# Refining a nanobody against ferredoxin

The target is ferredoxin: MAHVVAEPCFDCKYTDCVVVCPVDCFYEGAQMLYIHPDECIDCEACVPECPVEAIFHEDNLPEEWKEFTALNAEMSPQSPNINEKKDALEAESCDKSRKRS

The starting binder is a nanobody (VHH): QVQLVESGGGLVQPGGSLRLSCAASGRDFSYDNLLSMAWFRQAPGQGLEAVATIKIRRNPIYYADSVKGRFTISRDNSKNTLYLQMNSLRAEDTAVYYCAAALYDERRIMYWGQGTLVTVSS

Computed backbone of the complex, before any changes:
């Protein structure tokens, strides 16, 4: 089982989560981050670090976002590893209203 | 390989303090190859919860919200030892506490200790 980056990350790419991952299992796509399911150890350290609450345990992923499990698995091997915080993308589709205060 | 041995667990009253230690050893355990160390815990009937992590280079530290302000993770480089200072302990902190380490060479593998029991009870 693994954690999954879901739709709230899309076009936002707040990278707060990558710095705390003890196994550096985050991978950077053009519009969102992905978690490599074979590298993830389900420690949950990244979940509270996402400002838009985009990261879920696979079993708790909302039904509307179930397709992100496969997307994370497919895209993470094709994407570069990211382990340091970067400026957020905050592109046009980013729903900034989801940011936690 | 890497061997992790926890110590410092025990029985403590609510509001008390404990300091956990994790001694790391092994031929592959070195400052140059160490990516991160962490404390996890598992309360009876619950899953594993990450309590605190420290990445060795650049030093980001993470704490679970439930322990922020009460627990402090630290390392002693000269002794290859990870610590968890636990203050203002509560009954819900009762758990087996595990030390864990990840190496740069084996990011997909995390090494684990056998755990030390912490019981917070009157």
């Amino acid at each position: 089982m693994a954690h999954v980056v879901a739709e709230p990350c899309f076009d936002c790419k707040y990278t707060d989560c990558v710095v705390v991952c003890p196994v550096d299992c985050f991978y950077e796509g053009a519009q969102m981050l992905y978690i490599h399911p074979d590298e993830c150890i389900d420690c949950e350290a990244c979940v509270p670090e996402c400002p838009v609450e985009a990261i879920f345990h696979e079993d708790n992923l909302p039904e509307e976002w179930k397709e992100f499990t496969a997307l994370n698995a497919e895209m993470s091997p094709q994407s570069p590893n990211i382990n340091e915080k970067k400026d957020a993308l905050e592109a046009e589709s980013c729903d900034k209203s989801r940011k936690r205060s | 390989q890497v061997q992790l041995v926890e110590s410092g667990g025990g029985l403590v009253q609510p509001g008390g303090s404990l300091r956990l230690s994790c001694a790391a050893s092994g031929r592959d355990f070195s400052y140059d190859n160490l990516l991160s160390m962490a404390w996890f815990r598992q309360a009876p009937g619950q899953g594993l919860e990450a309590v605190a992590t420290i990445k060795i280079r650049r030093n980001p530290i993470y704490y679970a919200d439930s322990v922020k302000g009460r627990f402090t993770i630290s390392r002693d480089n000269s002794k290859n030892t990870l610590y968890l200072q636990m203050n203002s302990l509560r009954a819900e902190d009762t758990a087996v506490y595990y030390c864990a380490a990840a190496l740069y060479d084996e990011r997909r593998i995390m090494y684990w200790g056998q755990g030390t029991l912490v019981t917070v009870s009157s």

The site consists mostly of target loops, with hydrophobic Pro22, Val23 and Ile41 alongside acidic Asp24 and Glu39. The binder's CDR1 loop lies against target residues 22 to 24, CDR2 reaches Cys21, Asp24 and Ala45, and CDR3 meets Asp24, Tyr27, Glu39 and Ile41. Numbering is sequential along each chain and follows no antibody scheme.

Every structure and binding outcome described here is computed rather than measured. Each mutant is built from and compared with the reference, the best design so far.

## Mutant 1: Pro60Ile and Ile109Phe

Predicted engagement of the target intensifies with Pro60Ile and Ile109Phe. In CDR2, Pro60 only grazes target Val19, whereas Ile60 rests against both Val19 and Val20 in a target helix. In CDR3, Ile109 has no lasting partner, whereas Phe109 covers target Val23 and Ile41.

Better hydrophobic coverage plausibly outweighs the contacts lost between binder Arg108 and target Glu39, including a salt bridge, and between binder Met110 and target Ile41. Neither mutation can be credited alone, and both enter the reference.

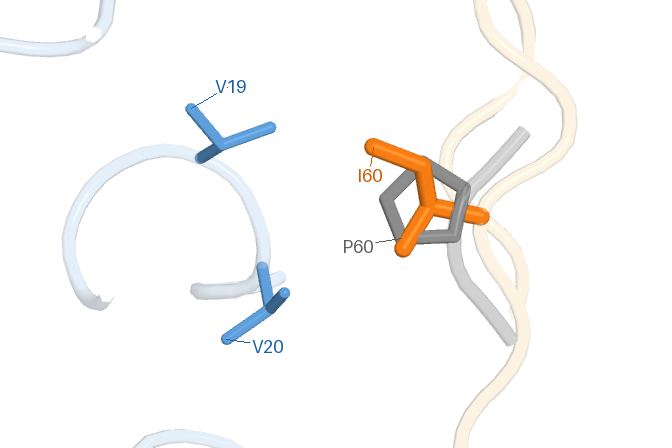
Pro60Ile beside target Val19 and Val20, with the old binder laid onto the new pose, the old side chain gray, the new one orange and target residues blue. Only one of the repeated predictions is pictured each time, with dashes for its possible hydrogen bonds; a bond that most other predictions lack is treated as absent in the text.

## Mutant 2: Lys55Ala and Arg107Pro

With Lys55Ala and Arg107Pro, the modelled complex seems far more loosely bound. In the reference, CDR2's Lys55 forms a salt bridge with target Asp24, while CDR3's Arg107 forms one with target Glu39 and hydrogen-bonds to Tyr27. Neither replacement offers a charge or a side-chain hydrogen bond, which may explain why the mutant cannot be placed reliably. Both mutations are dropped.

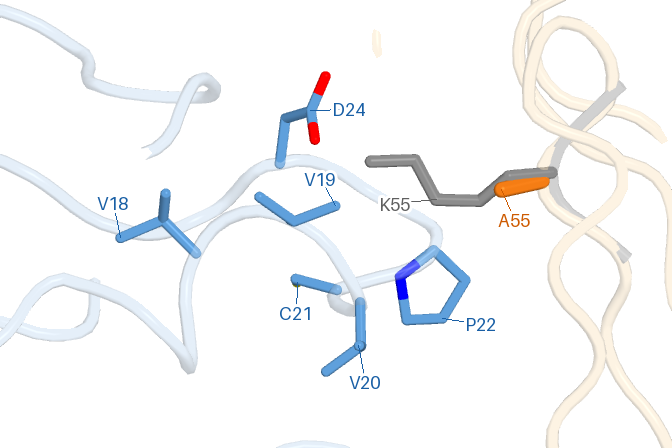
Lys55Ala, laid onto the reference pose, near target Val19, Cys21, Pro22 and Asp24.

## Mutant 3: Arg107Leu

Carrying Arg107Leu, the binder forms a predicted interaction weaker than that of the reference. Arginine lies along target Val23 and Asp24 and bonds to Tyr27 and Glu39. Leucine, shorter and nonpolar, merely brushes Val23, Tyr27 and Glu39. A new contact between binder framework Phe40 and target Ile41 apparently compensates too little, and Arg107 stays.

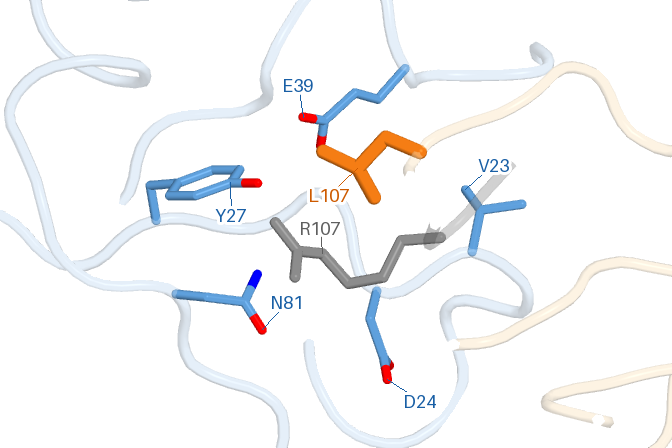
Arg107Leu among target Val23, Asp24, Tyr27, Glu39 and Asn81.

## Mutant 4: Ile60Pro and Phe109Tyr

Predicted engagement wanes sharply with Ile60Pro and Phe109Tyr, and no dependable binding arrangement emerges. Proline removes the isoleucine that covers target Val19 and Val20, while tyrosine adds a hydroxyl to the ring facing target Val23 and Ile41. Burying a polar group there could be costly, but the two effects cannot be separated. The reference stands.

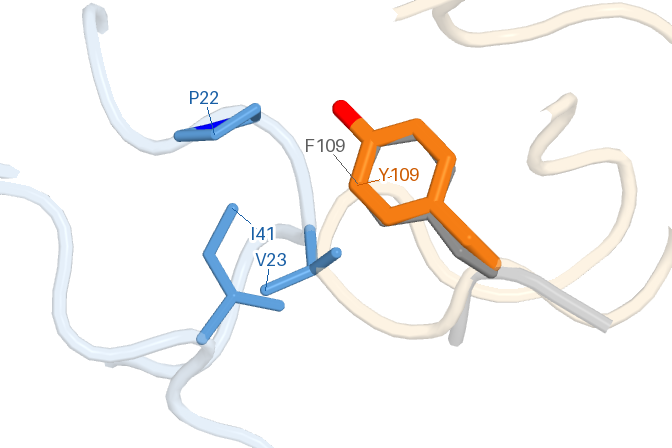
Phe109Tyr, laid onto the reference pose, beside target Pro22, Val23 and Ile41.

## Mutant 5: Leu35Phe

With Leu35Phe, the complex is predicted to be much looser. Leu35, in CDR1, nestles against target Pro22, Val23 and Asp24, but with phenylalanine the binder's position becomes uncertain. Both side chains are hydrophobic, so the likely problem is shape: a broad, rigid ring may not fit where leucine does. Leucine is kept.

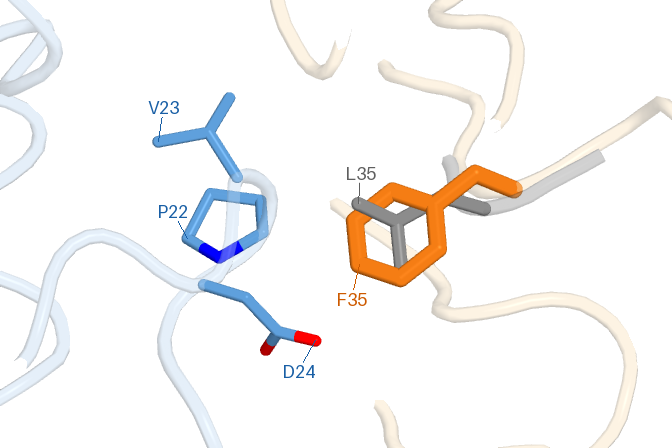
Leu35Phe against target Pro22, Val23 and Asp24.

## Mutant 6: Leu35Pro

Carrying Leu35Pro, the binder is expected to interact far more weakly than the reference, and it finds no convincing placement. Proline lacks leucine's reach toward target Pro22, Val23 and Asp24. It also restricts the backbone and removes an amide hydrogen, which could distort CDR1. The mutation is discarded.

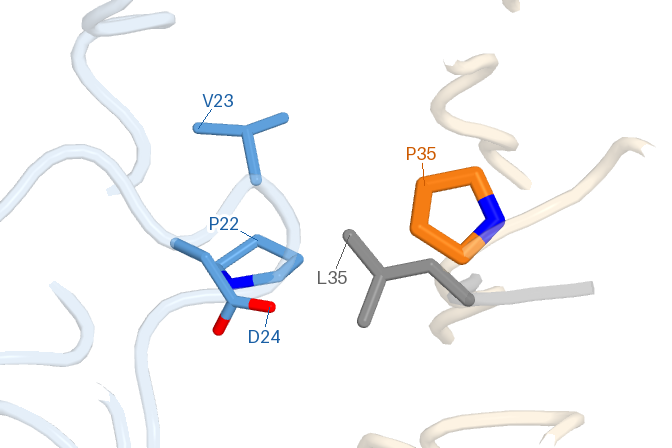
Leu35Pro facing target Pro22, Val23 and Asp24.

## Mutant 7: Leu35Trp and Arg108His

Computed engagement falls steeply with Leu35Trp and Arg108His, leaving the new contacts unresolved. CDR3's Arg108 only skims target Val23, Asp38 and Glu39 in the reference, whereas binder Leu35 sits firmly against target residues 22 to 24. Crowding by tryptophan would agree with the Leu35Phe result, although histidine may contribute. Neither is retained.

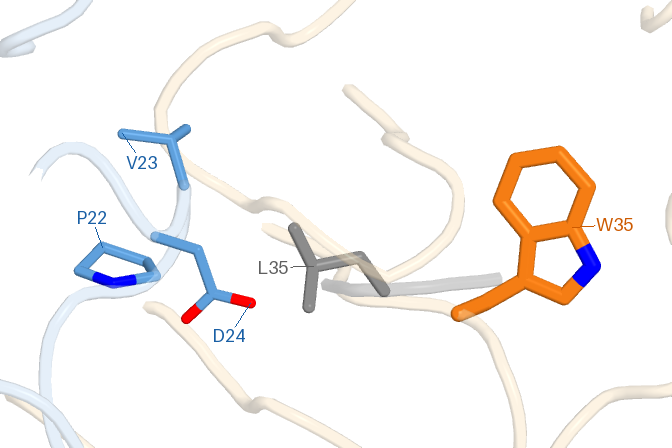
Leu35Trp, laid onto the reference pose, with target Pro22, Val23 and Asp24.

## Mutant 8: Tyr62Glu and Phe109Trp

With Tyr62Glu and Phe109Trp, the modelled complex seems much more loosely bound, and its geometry is unreliable. CDR2's Tyr62 lies across target Cys43, Glu44 and Ala45 and hydrogen-bonds to the Glu44 backbone. Glutamate could be repelled by that acidic neighbour, while tryptophan could be too bulky against target Val23 and Ile41. Either may be responsible, and the reference is unchanged.

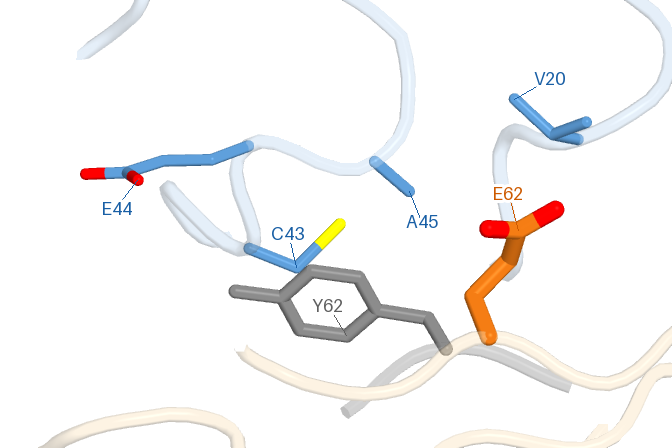
Tyr62Glu near target Val20, Cys43, Glu44 and Ala45.

## Mutant 9: Arg107Val

Carrying Arg107Val, the binder forms a predicted interaction that roughly matches that of the reference. Valine keeps none of arginine's contacts, and binder Phe109 also leaves target Val23 and Ile41. However, binder Arg108 now forms a salt bridge with target Glu39, and binder Met110 meets target Val23.

CDR3 thus appears to compensate by supplying the charge from a neighbouring position, which is not seen with Arg107Leu. With no clear gain, the reference keeps Arg107.

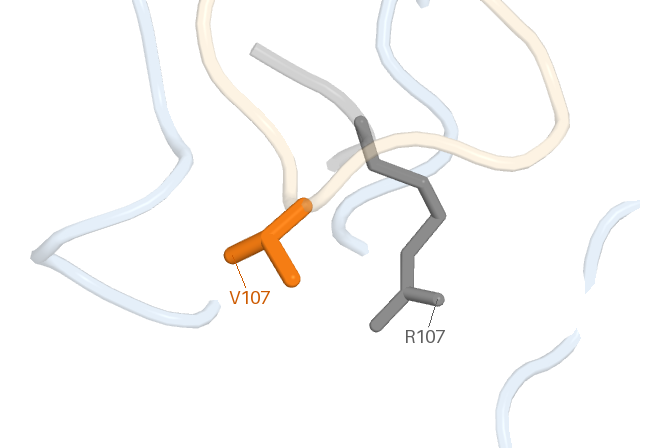
Arg107Val, with the old binder laid onto the new pose and no target residue close enough to draw.

## Mutant 10: Leu35Val and Ser36Phe

Predicted engagement drops greatly with Leu35Val and Ser36Phe, and the binder has no well-defined position. In the reference, both CDR1 residues touch target Pro22, and Ser36 hydrogen-bonds to its backbone. Valine shortens one side chain, while phenylalanine swaps the other's hydroxyl for a large ring, so together they probably spoil a close fit. Both are set aside.

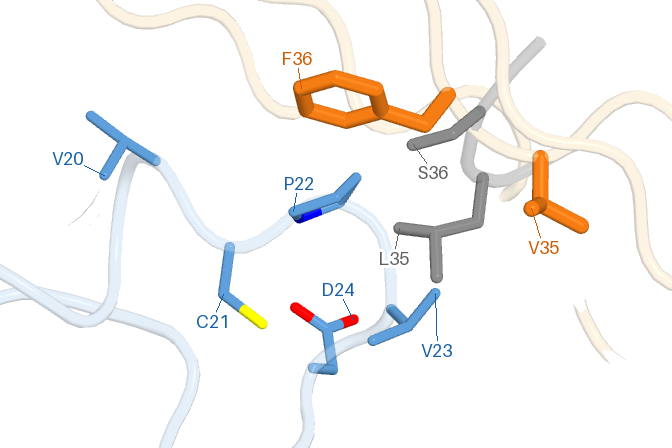
Leu35Val and Ser36Phe along target Val20, Cys21, Pro22, Val23 and Asp24.

## Mutant 11: Lys55Met

With Lys55Met, the computed complex seems far looser, with no trustworthy arrangement. Binder Lys55 runs along target Cys21 and Pro22, hydrogen-bonds to the backbone of Val19 and Cys21, and pairs with Asp24. Methionine is similarly long and flexible but has no charged amino group. This suggests that lysine's polar tip is what matters, and Lys55 remains.

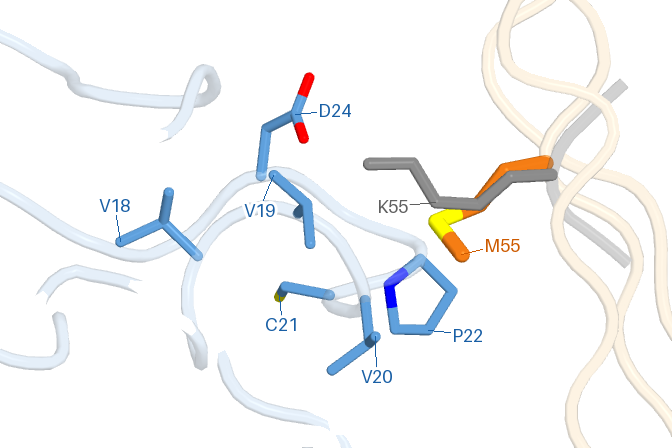
Lys55Met near target Val19, Cys21, Pro22 and Asp24.

## Mutant 12: Ser36Ile and Tyr62Phe

Carrying Ser36Ile and Tyr62Phe, the binder has a much weaker predicted interaction than the reference and cannot be positioned with confidence. Each mutation removes a hydroxyl from a residue that hydrogen-bonds to the target backbone: Ser36 at target Pro22, and Tyr62 at target Glu44. Lost bonds or isoleucine's extra bulk could explain the result. Neither mutation goes forward.

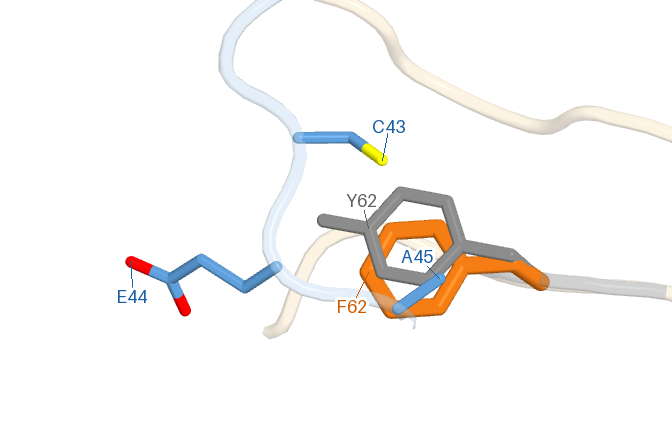
Tyr62Phe, laid onto the reference pose, beside target Cys43, Glu44 and Ala45.

## Mutant 13: Arg58Thr and Tyr104Leu

Modelled engagement strengthens with Arg58Thr and Tyr104Leu. Both positions are peripheral: Arg58 in CDR2 grazes target Val19, and Tyr104 in CDR3 grazes target Asp24. Neither smaller replacement touches the target consistently, so the contacts do not explain the gain or show which mutation supplies it. Both join the reference.

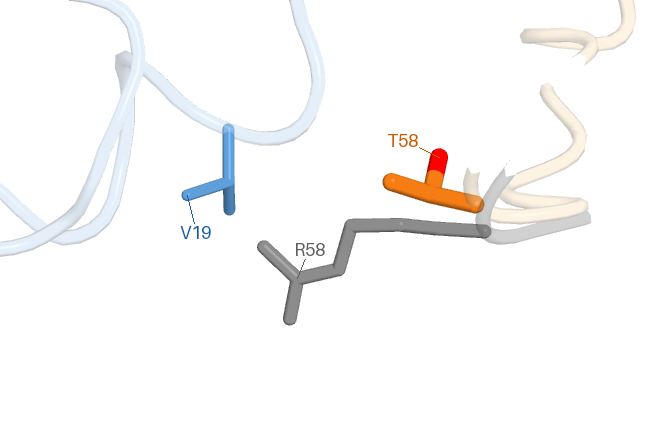
Arg58Thr near target Val19.

## Mutant 14: Leu35Ile and Ile60Pro

With Leu35Ile and Ile60Pro, the predicted complex seems more loosely bound. Ile35, which branches closer to the backbone than leucine, keeps target Val23 but loses Pro22 and Asp24. Binder Pro60 keeps target Val20 but loses Val19. Binder Arg107 also shifts, trading its bonds to target Tyr27 and Glu39 for hydrogen bonds to Asn81 and the Asp24 backbone. Reduced packing is a plausible cause, and both mutations are dropped.

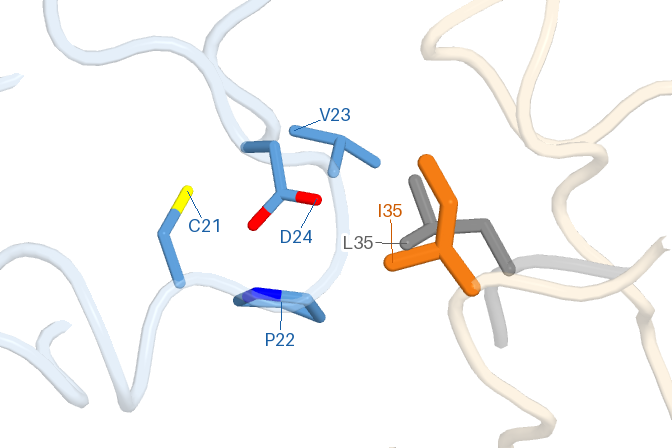
Leu35Ile beside target Cys21, Pro22, Val23 and Asp24.

## Mutant 15: Ser36Gly

Carrying Ser36Gly, the binder forms a weaker computed interaction than the reference. Serine touches target Pro22 and hydrogen-bonds to its backbone, whereas glycine scarcely reaches it. Elsewhere, target Cys43 exchanges binder Tyr62 for Ala50 and Thr53 as packing partners, and binder Phe40 meets target Ile41. These adjustments apparently cannot replace the serine, which stays.

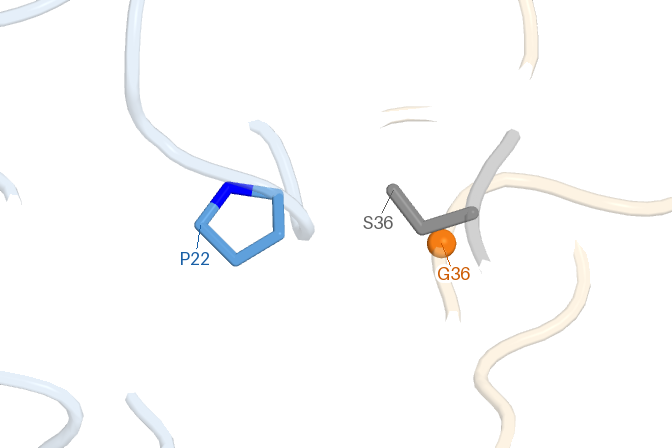
Ser36Gly next to target Pro22.

## Mutant 16: Ile60Pro and Phe109Met

Engagement is predicted to wane with Ile60Pro and Phe109Met. Proline only skims target Val19 and Val20, and flexible methionine does not settle on target Val23 and Ile41 as the ring does. Binder Arg107 also loses its bonds to target Tyr27 and Glu39. The result again suggests that covering these hydrophobic patches helps, without isolating either position. The reference holds.

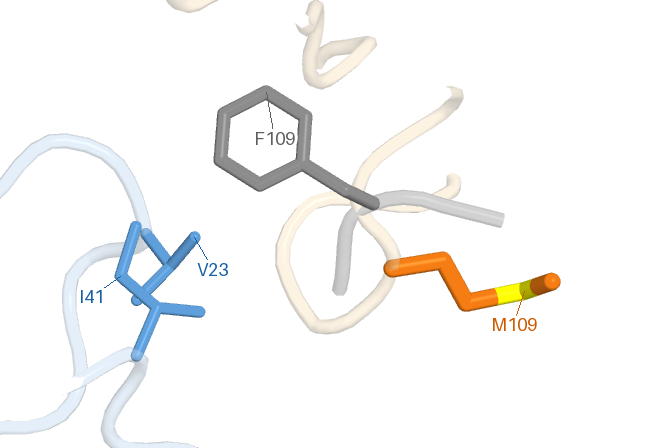
Phe109Met beside target Val23 and Ile41.

## Mutant 17: Tyr62Asn

With Tyr62Asn, the modelled complex seems about as tightly bound. In the current reference, binder Tyr62 hydrogen-bonds to the backbone of target Cys43 and leans on Cys43 and Ala45. Asparagine preserves the hydrogen bond and the Ala45 contact, suggesting that a neutral polar group can stand in for the aromatic side chain. It brings no clear advantage, so Tyr62 is kept.

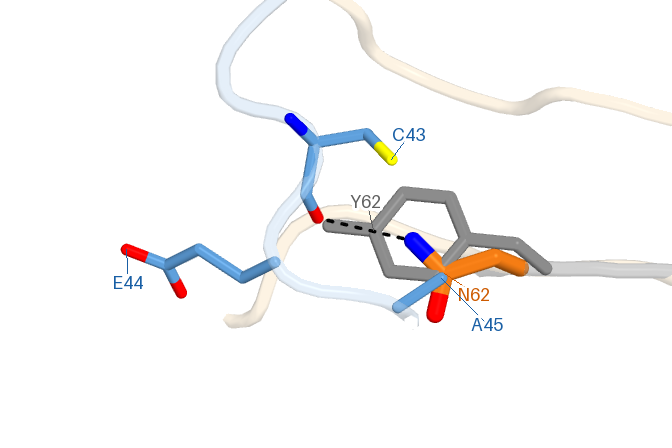
Tyr62Asn with target Cys43, Glu44 and Ala45.

## Mutant 18: Leu103Asp

Carrying Leu103Asp, the binder forms a predicted interaction stronger than that of the reference. Neither side chain at this CDR3 position makes lasting contact with the target. Elsewhere, binder Phe40 gains contact with target Ile41, and binder Arg107 switches from lying against target Asp24 to hydrogen-bonding with its backbone. An indirect effect on loop shape is possible, though the contacts do not establish it. Asp103 enters the reference.

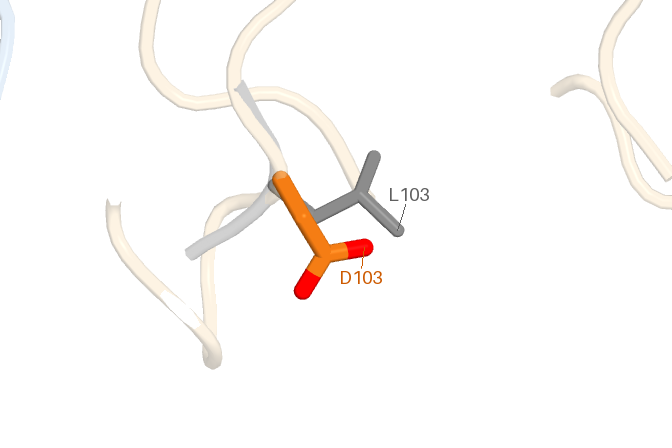
Leu103Asp, with no target residue close enough to draw.

## Mutant 19: Leu35Tyr and Lys55Arg

Predicted engagement weakens greatly with Leu35Tyr and Lys55Arg, and no reliable complex emerges. Tyrosine puts a ring where leucine fits target Pro22, Val23 and Asp24. Arginine preserves lysine's charge, but its broad tip may not reproduce the bonds to the backbone of target Val19 and Cys21. Given the Leu35Phe result, the ring alone might suffice, so arginine's effect is unknown. Neither is kept.

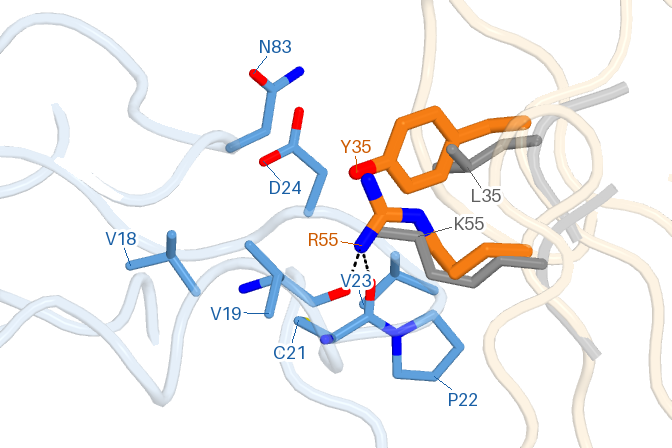
Leu35Tyr and Lys55Arg near target Val19, Cys21, Pro22, Val23 and Asp24.

## The resulting design

The best design carries Arg58Thr, Pro60Ile, Leu103Asp, Tyr104Leu and Ile109Phe. It is predicted to bind far better than the starting nanobody, and its interface is modelled with confidence.

Its sequence is: QVQLVESGGGLVQPGGSLRLSCAASGRDFSYDNLLSMAWFRQAPGQGLEAVATIKIRTNIIYYADSVKGRFTISRDNSKNTLYLQMNSLRAEDTAVYYCAAADLDERRFMYWGQGTLVTVSS

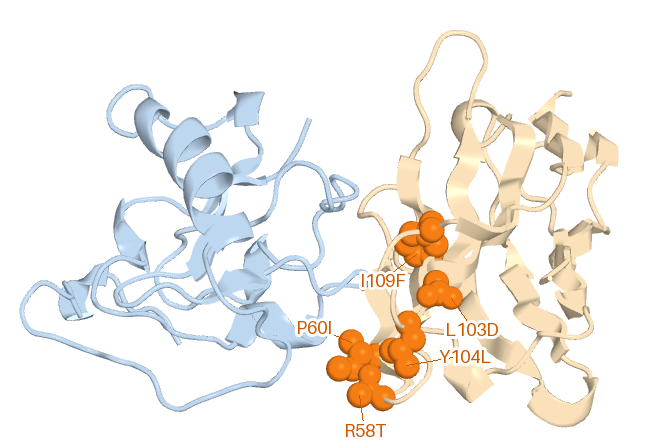
The whole final complex, with the target pale blue, the binder pale orange and the side chains that differ from the start as orange spheres.

## What this target wants from a binder

The predictions favor a close fit around target residues 21 to 24, carried by binder Leu35, Ser36 and Lys55. Position 35 suits leucine's shape, position 36 a small hydrogen-bonding side chain, and position 55 a positive tip that reaches both the target backbone and Asp24. Every mutant altering these positions fares worse, though many carry a second mutation.

Around this core, the predictions favor hydrophobic cover, with binder Ile60 on target Val19 and Val20 and binder Phe109 on target Val23 and Ile41. They also favor a CDR3 arginine paired with target Glu39, and a neutral hydrogen-bonding residue, tyrosine or asparagine, at binder position 62. Away from direct contact, binder Thr58 with Leu104, and separately Asp103, improve predicted binding for unclear reasons.

The predictions argue against rings or proline at binder position 35, glycine at 36 and loss of charge at 55. On the less direct evidence of paired mutations, they also disfavor bulk at 36, proline at 60, an acid at 62 and replacement of Phe109.